Binder mutations against the exodeoxyribonuclease 7 small subunit

A tryptophan sits in the middle of the helical site on our target, the exodeoxyribonuclease 7 small subunit, with aliphatic side chains and glutamates around it. The binder is a 93-residue minibinder. All structures and binding outcomes here are computational estimates, and none has been measured.

Target sequence: MSQEPPARPDPATLSYEQARAELVDVVQRLEQGAATLEDSLALWERGEALAARCQEWLDGARDRLARVSPASGGATEAPAPAERDR

Starting binder: SDEEFLRVFRRRLERAIEIFRGSPRVAEKLRAVLRAAESGDRRELREKAREFLRRGLALVLRPFLENRPFENIPEARRLIRKIIKDARIILNQ

Folding the sequences together gives this model.
Amino acid sequence: MSQEPPARPDPATLSYEQARAELVDVVQRLEQGAATLEDSLALWERGEALAARCQEWLDGARDRLARVSPASGGATEAPAPAERDR
Amino acid sequence: SDEEFLRVFRRRLERAIEIFRGSPRVAEKLRAVLRAAESGDRRELREKAREFLRRGLALVLRPFLENRPFENIPEARRLIRKIIKDARIILNQ
Repeated sequence: MSQEPPARPDPATLSYEQARAELVDVVQRLEQGAATLEDSLALWERGEALAARCQEWLDGARDRLARVSPASGGATEAPAPAERDR
Repeated sequence: SDEEFLRVFRRRLERAIEIFRGSPRVAEKLRAVLRAAESGDRRELREKAREFLRRGLALVLRPFLENRPFENIPEARRLIRKIIKDARIILNQ
């Protein structure tokens, strides 16, 4: 009955809340110490991508707010650079 | 002995310590690796490199959890990736 675990979604497709929640988990697991060095490096790679995703959301929100502030109430640009994948 | 490799490695560590001045625990871990690289003691260097890869990387990510993103995040990311690559090379020797 064992199968390969399903691939985790690419962090670039996560919402901010999803990316941040998984980043918390990754950091906690790194702090506890992974079973092997390879596990620690895989957790780090995942965490780096999650942190970058969180930063993309924050940068996108700043850009959207800047467009709304100087113009009329209608923004032409969507929030965050990537479409949310739910 | 890869004298050029170690010179580049130490320079990367020094730059990372500067970038992470606002995160003293990260800087402290990086300084431990730097001191080991400067000592000439290969066993100590391997131990500190392993410790950084197993336990120090959490400290690099922690500022995002505290809502204090790193200054120069793209440079910090590139530099840490290079340091990780260097540390893996050290551990394979």

The binder meets the site with its third and fourth helices. Its L57, V60, L61, I80 and I84 gather around target W44, while its L65 lies against target L23, V24 and V27. Binder R62 forms a salt bridge with target E31, and binder R77 and R81 both pair with target E48. This design is the current lead to begin with, and every mutation is made in the binder.

The first mutant is L57M, and predicted affinity for the target is essentially unchanged. Methionine rests against target W44 as the leucine does, so a flexible hydrophobic side chain of similar size seems to serve the ring equally well. The lead keeps L57.

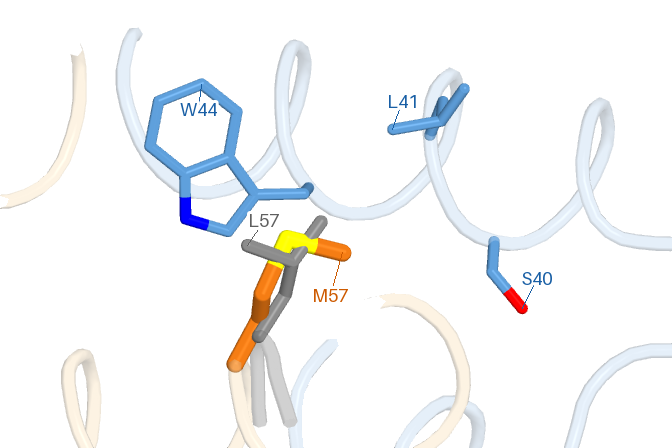
L57M beside target S40, L41 and W44, with the old side chain in gray, the new one in orange and target residues in blue. These views use one predicted model apiece and draw its polar contacts as dashes; a bond that most other predictions lack is treated as absent in the text.

Swapped into the current lead, L65F makes no appreciable difference to modelled binding. The phenylalanine covers the same target L23, V24 and V27, although the backbone hydrogen bond to target R20 is no longer seen. This nonpolar patch apparently has room for a ring without rewarding it, and L65 stays.

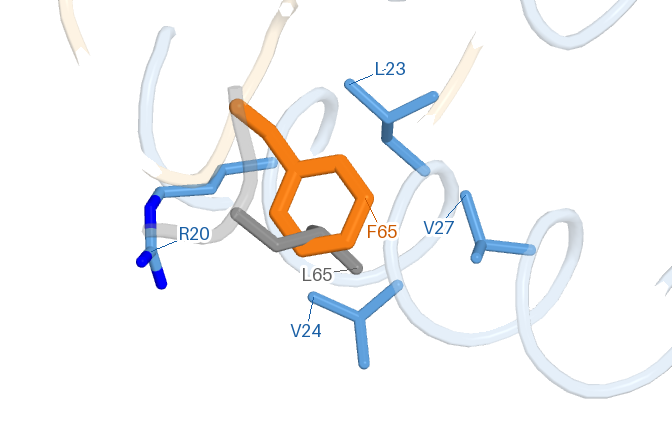
L65F with target R20, L23, V24 and V27.

Next comes L57K/R81Q, and the prediction is reduced binding. In the lead, L57 touches target W44 and R81 pairs with target E48; the mutant cannot be placed reliably, so there are no new contacts to inspect. Burying a lysine's charge among hydrophobic side chains could be costly, as could giving up a salt bridge, but the two effects cannot be separated. Neither mutation is kept.

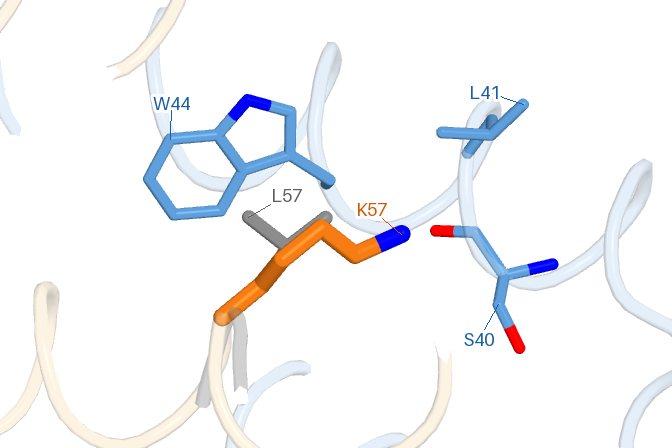
The L57K mutation with target S40, L41 and W44.

As for R55K/R88K, this mutant is expected to bind much like the current lead. Binder position 55 has no persistent contact with either side chain. K88 leans on target L41 as the arginine does, presumably through the aliphatic stem they share, and binder R77 picks up a contact with target A52. Both mutations preserve charge, and neither is carried forward.

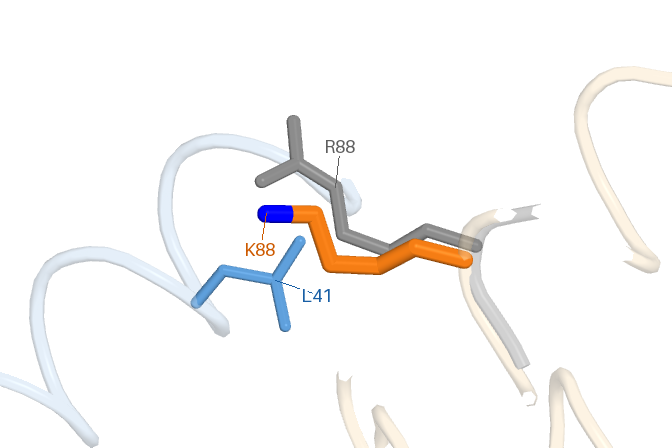
R88K next to target L41.

With R54M, predicted affinity for the target improves. The arginine donates a hydrogen bond to the backbone of target A34, in a loop. Methionine gives that up and settles against target T36 and L37, while neighbouring binder L53 gains a backbone hydrogen bond to target S40. My reading is that nonpolar packing is worth more here than a hydrogen bond for which water can compete. The R54M mutant becomes the current lead.

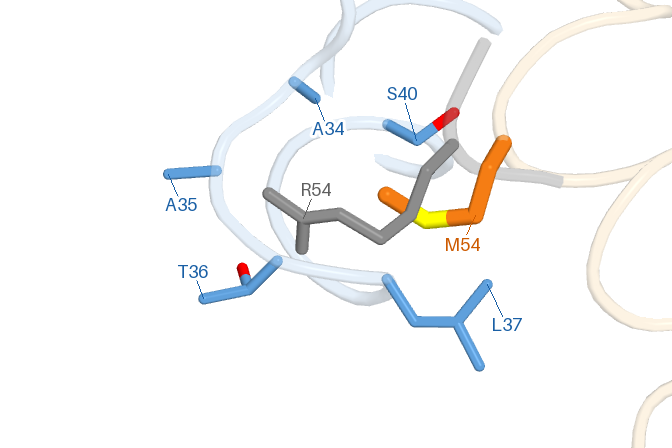
R54M with target A34, A35, T36, L37 and S40.

Introduced into that lead, R50I/R62N severely impairs computed binding. Binder R50 only grazes target L37, whereas binder R62 makes the salt bridge to target E31, and the mutant has no trustworthy docked arrangement. Asparagine is short and neutral, so I suspect the missing bridge, though R50I may contribute too. Both arginines stay.

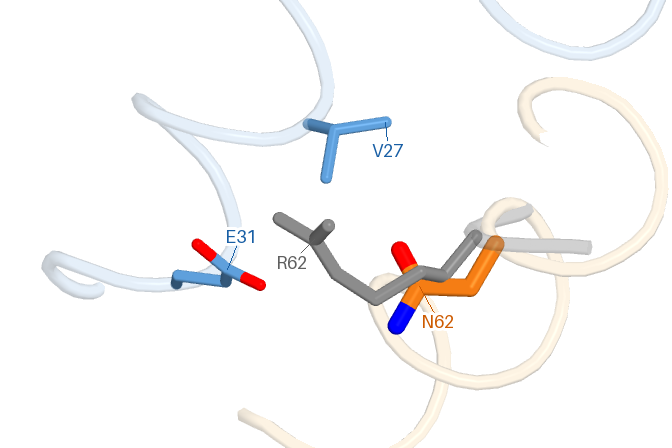
R62N with target V27 and E31.

For L57M/F64Y, the predicted call is weaker binding. M57 still meets target W44, and Y64 sits on target A51 as the phenylalanine does, but binder V60 loses its contact with the tryptophan. L57M alone was neutral in the starting design, which makes the tyrosine's added hydroxyl a suspect. However, F64Y is not tested alone and the lead has since changed, so the combination could be responsible. The pair is dropped.

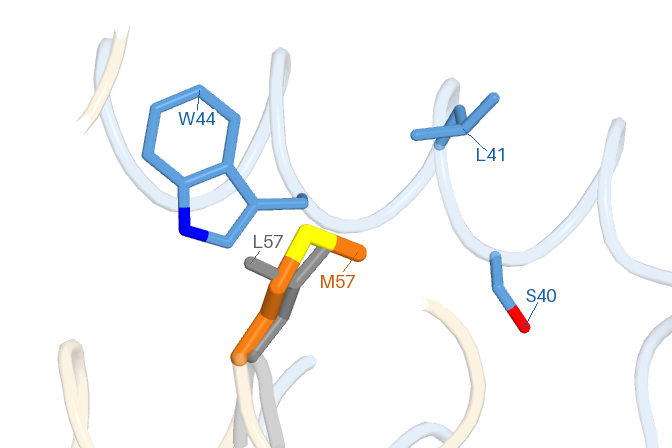
The L57M mutation of L57M/F64Y, with target S40, L41 and W44.

Turning to I80H/R81E, the mutant is predicted to bind far more loosely. In the lead, I80 helps enclose target W44, and R81 both lies along target E48 and pairs with its charge. No dependable pose emerges for the mutant, but the chemistry suggests two problems: a polar imidazole in the hydrophobic cluster, and a carboxylate facing another carboxylate. Either could account for the loss, and the lead stands.

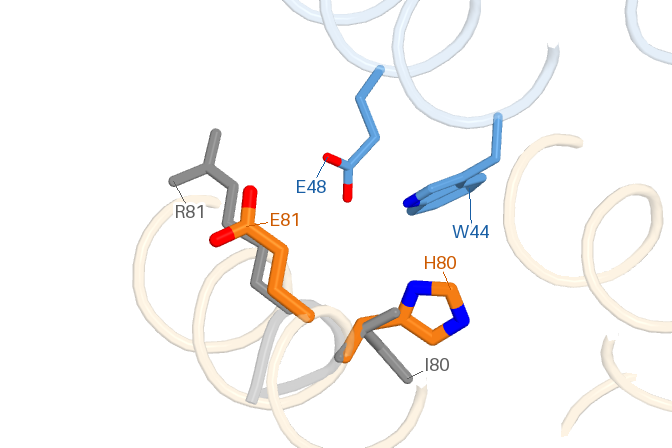
I80H/R81E with target W44 and E48.

After F64M/R81K, modelled affinity is about the same. Methionine takes over the phenylalanine's contact with target A51, suggesting that an aromatic ring is dispensable there. K81 only brushes target E48 and no longer forms the salt bridge. That particular bridge may matter little so long as a positive charge remains nearby, although the mutations could also offset each other. Neither is adopted.

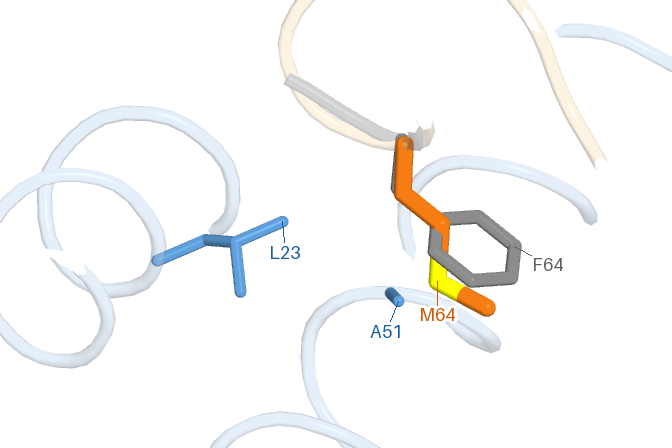
F64M with target L23 and A51.

Placed in the current lead, R88H sharply weakens predicted binding. Histidine still touches target L41, and the binder even gains contacts, from R77 to target A52 and from L91 to target L37. The contacts therefore do not explain the result. Since lysine was tolerated earlier, the position may need a long, positively charged side chain, and histidine is shorter and mostly neutral. R88 is retained.

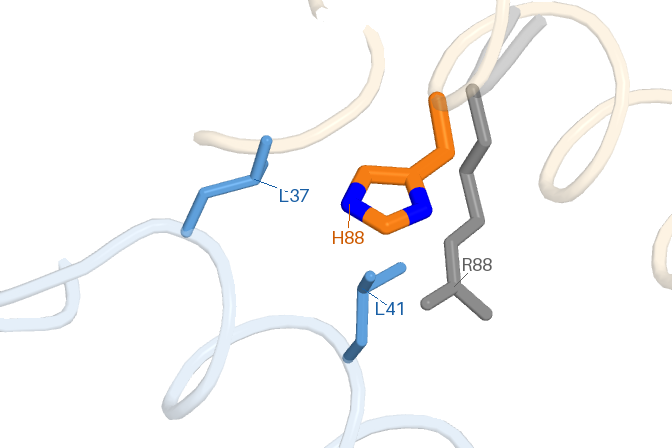
R88H with target L37 and L41.

On R77E/L91I, the computed verdict is reduced binding. Binder R77 forms a salt bridge with target E48, and the glutamate replacing it brings a negative charge close to that same carboxylate. I91 makes fuller contact with target L37 than the leucine's glancing touch. Repulsion plausibly outweighs whatever that packing adds, though neither mutation is isolated, and both are set aside.

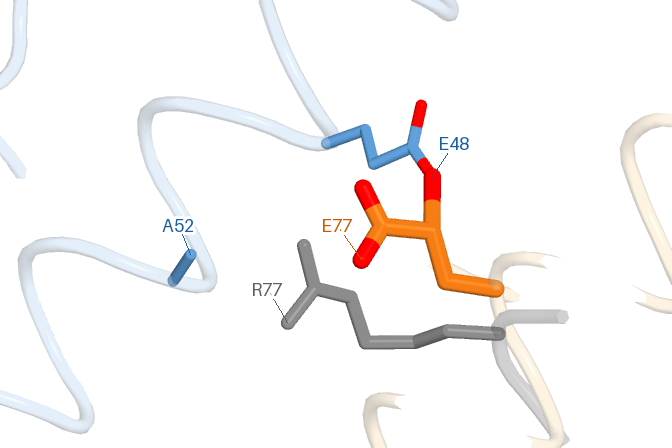
R77E with target E48 and A52.

In the case of L61F, the binder is expected to hold the target more loosely. The leucine fits among target V27, W44 and G47, in the heart of the interface. Phenylalanine keeps those neighbours and also reaches target L23, L30, E48 and A51. Touching more of the target need not mean fitting it better: the rigid ring probably crowds a hollow that leucine already fills. L61 stays.

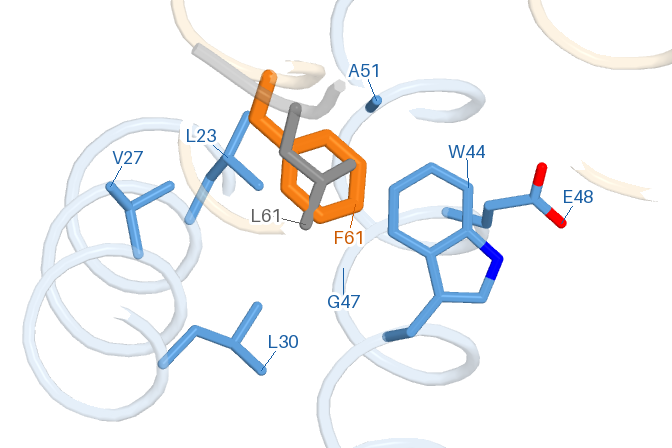
L61F among target L23, V27, L30, W44, G47, E48 and A51.

Predicted affinity after L53N/N67Q is greatly reduced. In the lead, L53 lies against target L37 and makes the backbone hydrogen bond to target S40, while N67, in a loop, just skims target Y16 and R20. The mutant's placement is too uncertain to read contacts from. Putting a polar amide opposite the target's leucine looks the likelier cause, but N67Q cannot be excluded. Both mutations are discarded.

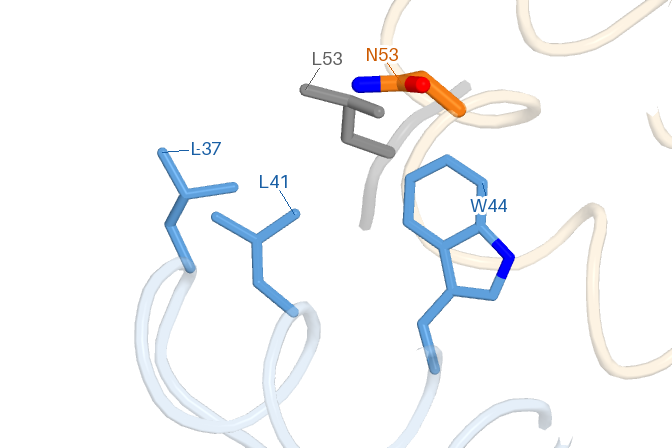
L53N with target L37, L41 and W44.

Built into the current lead, R62K/F64N leaves computed binding about where it was. K62 preserves the salt bridge to target E31, consistent with charge being what matters at this position. N64 still contacts target A51, so even a small polar residue seems acceptable there. Binder R77 loses its bridge to target E48 with no evident net cost, which suggests that losing this pairing is milder than turning it into a repulsion. The lead is unchanged.

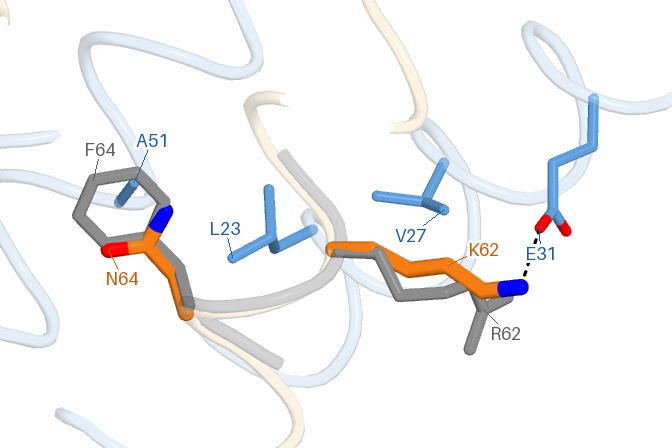
R62K/F64N with target L23, V27, E31 and A51.

Next is R68P/I73L, and the prediction is much stronger binding. Neither original residue has a lasting contact with the target. Now P68, in the loop between the binder's third and fourth helices, rests on target L58, and L73 lies against target A52 and Q55. Binder F70 also gains a backbone hydrogen bond to target Q55, and binder L65 adds packing against target R20. Proline may steady the loop in a useful shape, while leucine's different branching may let it reach the target helix, but the credit belongs to the pair. This mutant becomes the current lead.

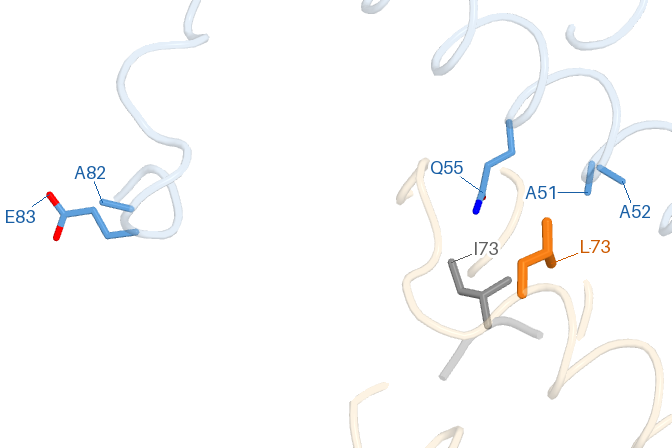
I73L with nearby target residues including A51, A52 and Q55.

As for P69G, it is modelled to bind less tightly than this new lead. The proline sits against target Q55; glycine makes no stable contact, and the backbone hydrogen bond from binder F70 to that glutamine disappears as well. Glycine removes the packing surface and probably loosens the loop that presents the hydrogen bond. P69 is kept.

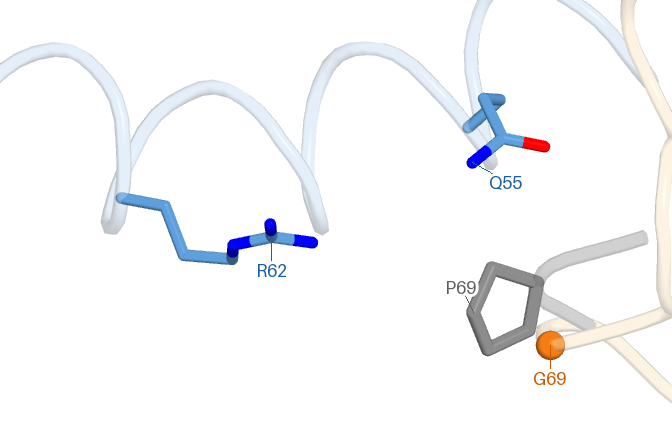
P69G with the target's Q55 and R62.

Following E14R, expected affinity is essentially unchanged. The position is on the binder's first helix, and neither glutamate nor arginine engages the target consistently, which is presumably why even a charge reversal matters so little. The mutation is not carried forward.

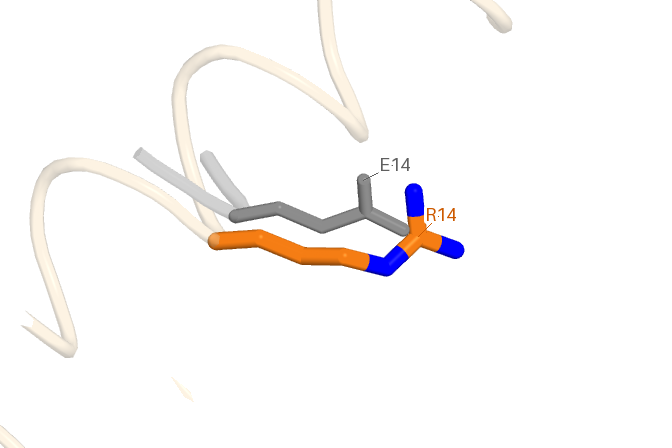
E14R on the binder, with no target residue near enough to be drawn.

The best design of the run is thus R54M/R68P/I73L. It is predicted to bind far better than the starting binder, and its interface is modelled with confidence.

Final binder: SDEEFLRVFRRRLERAIEIFRGSPRVAEKLRAVLRAAESGDRRELREKAREFLMRGLALVLRPFLENPPFENLPEARRLIRKIIKDARIILNQ

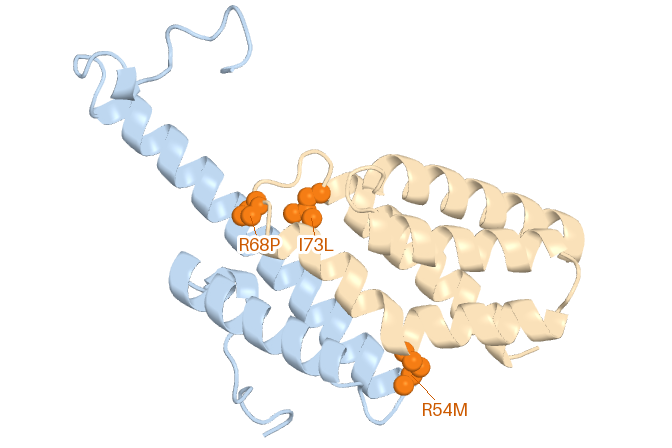
The whole final complex, with the target in pale blue, the binder in pale orange and the side chains changed by R54M/R68P/I73L as orange spheres.

What the predictions favor against this target is, first, a snug aliphatic cluster around target W44, supplied by binder L57, V60, L61, I80 and I84. Methionine is tolerated at 57, but 61 does better with leucine than with phenylalanine. Nearby, binder position 65 takes either of those two against target L23, V24 and V27. Position 64 appears fairly permissive, accepting methionine or asparagine in paired mutants, although the mutant carrying tyrosine loses ground.

The predicted gains come from extending the packing at both ends of that core. At one end, binder L53 and M54 cover target L37, with the methionine also reaching target T36. At the other, binder P68, P69 and L73 meet target A52, Q55 and L58, and the loop backbone hydrogen-bonds to the glutamine. Around the rim, the models favor long, positively charged binder side chains: at 62 opposite target E31, at 77 and 81 near target E48, and at 88 over target L41.

The single mutations argue against phenylalanine at binder position 61, glycine at 69 and histidine at 88. The paired mutants argue, less directly, against polar or charged residues at 53, 57 and 80, a short neutral residue at 62, and acidic residues facing target E48.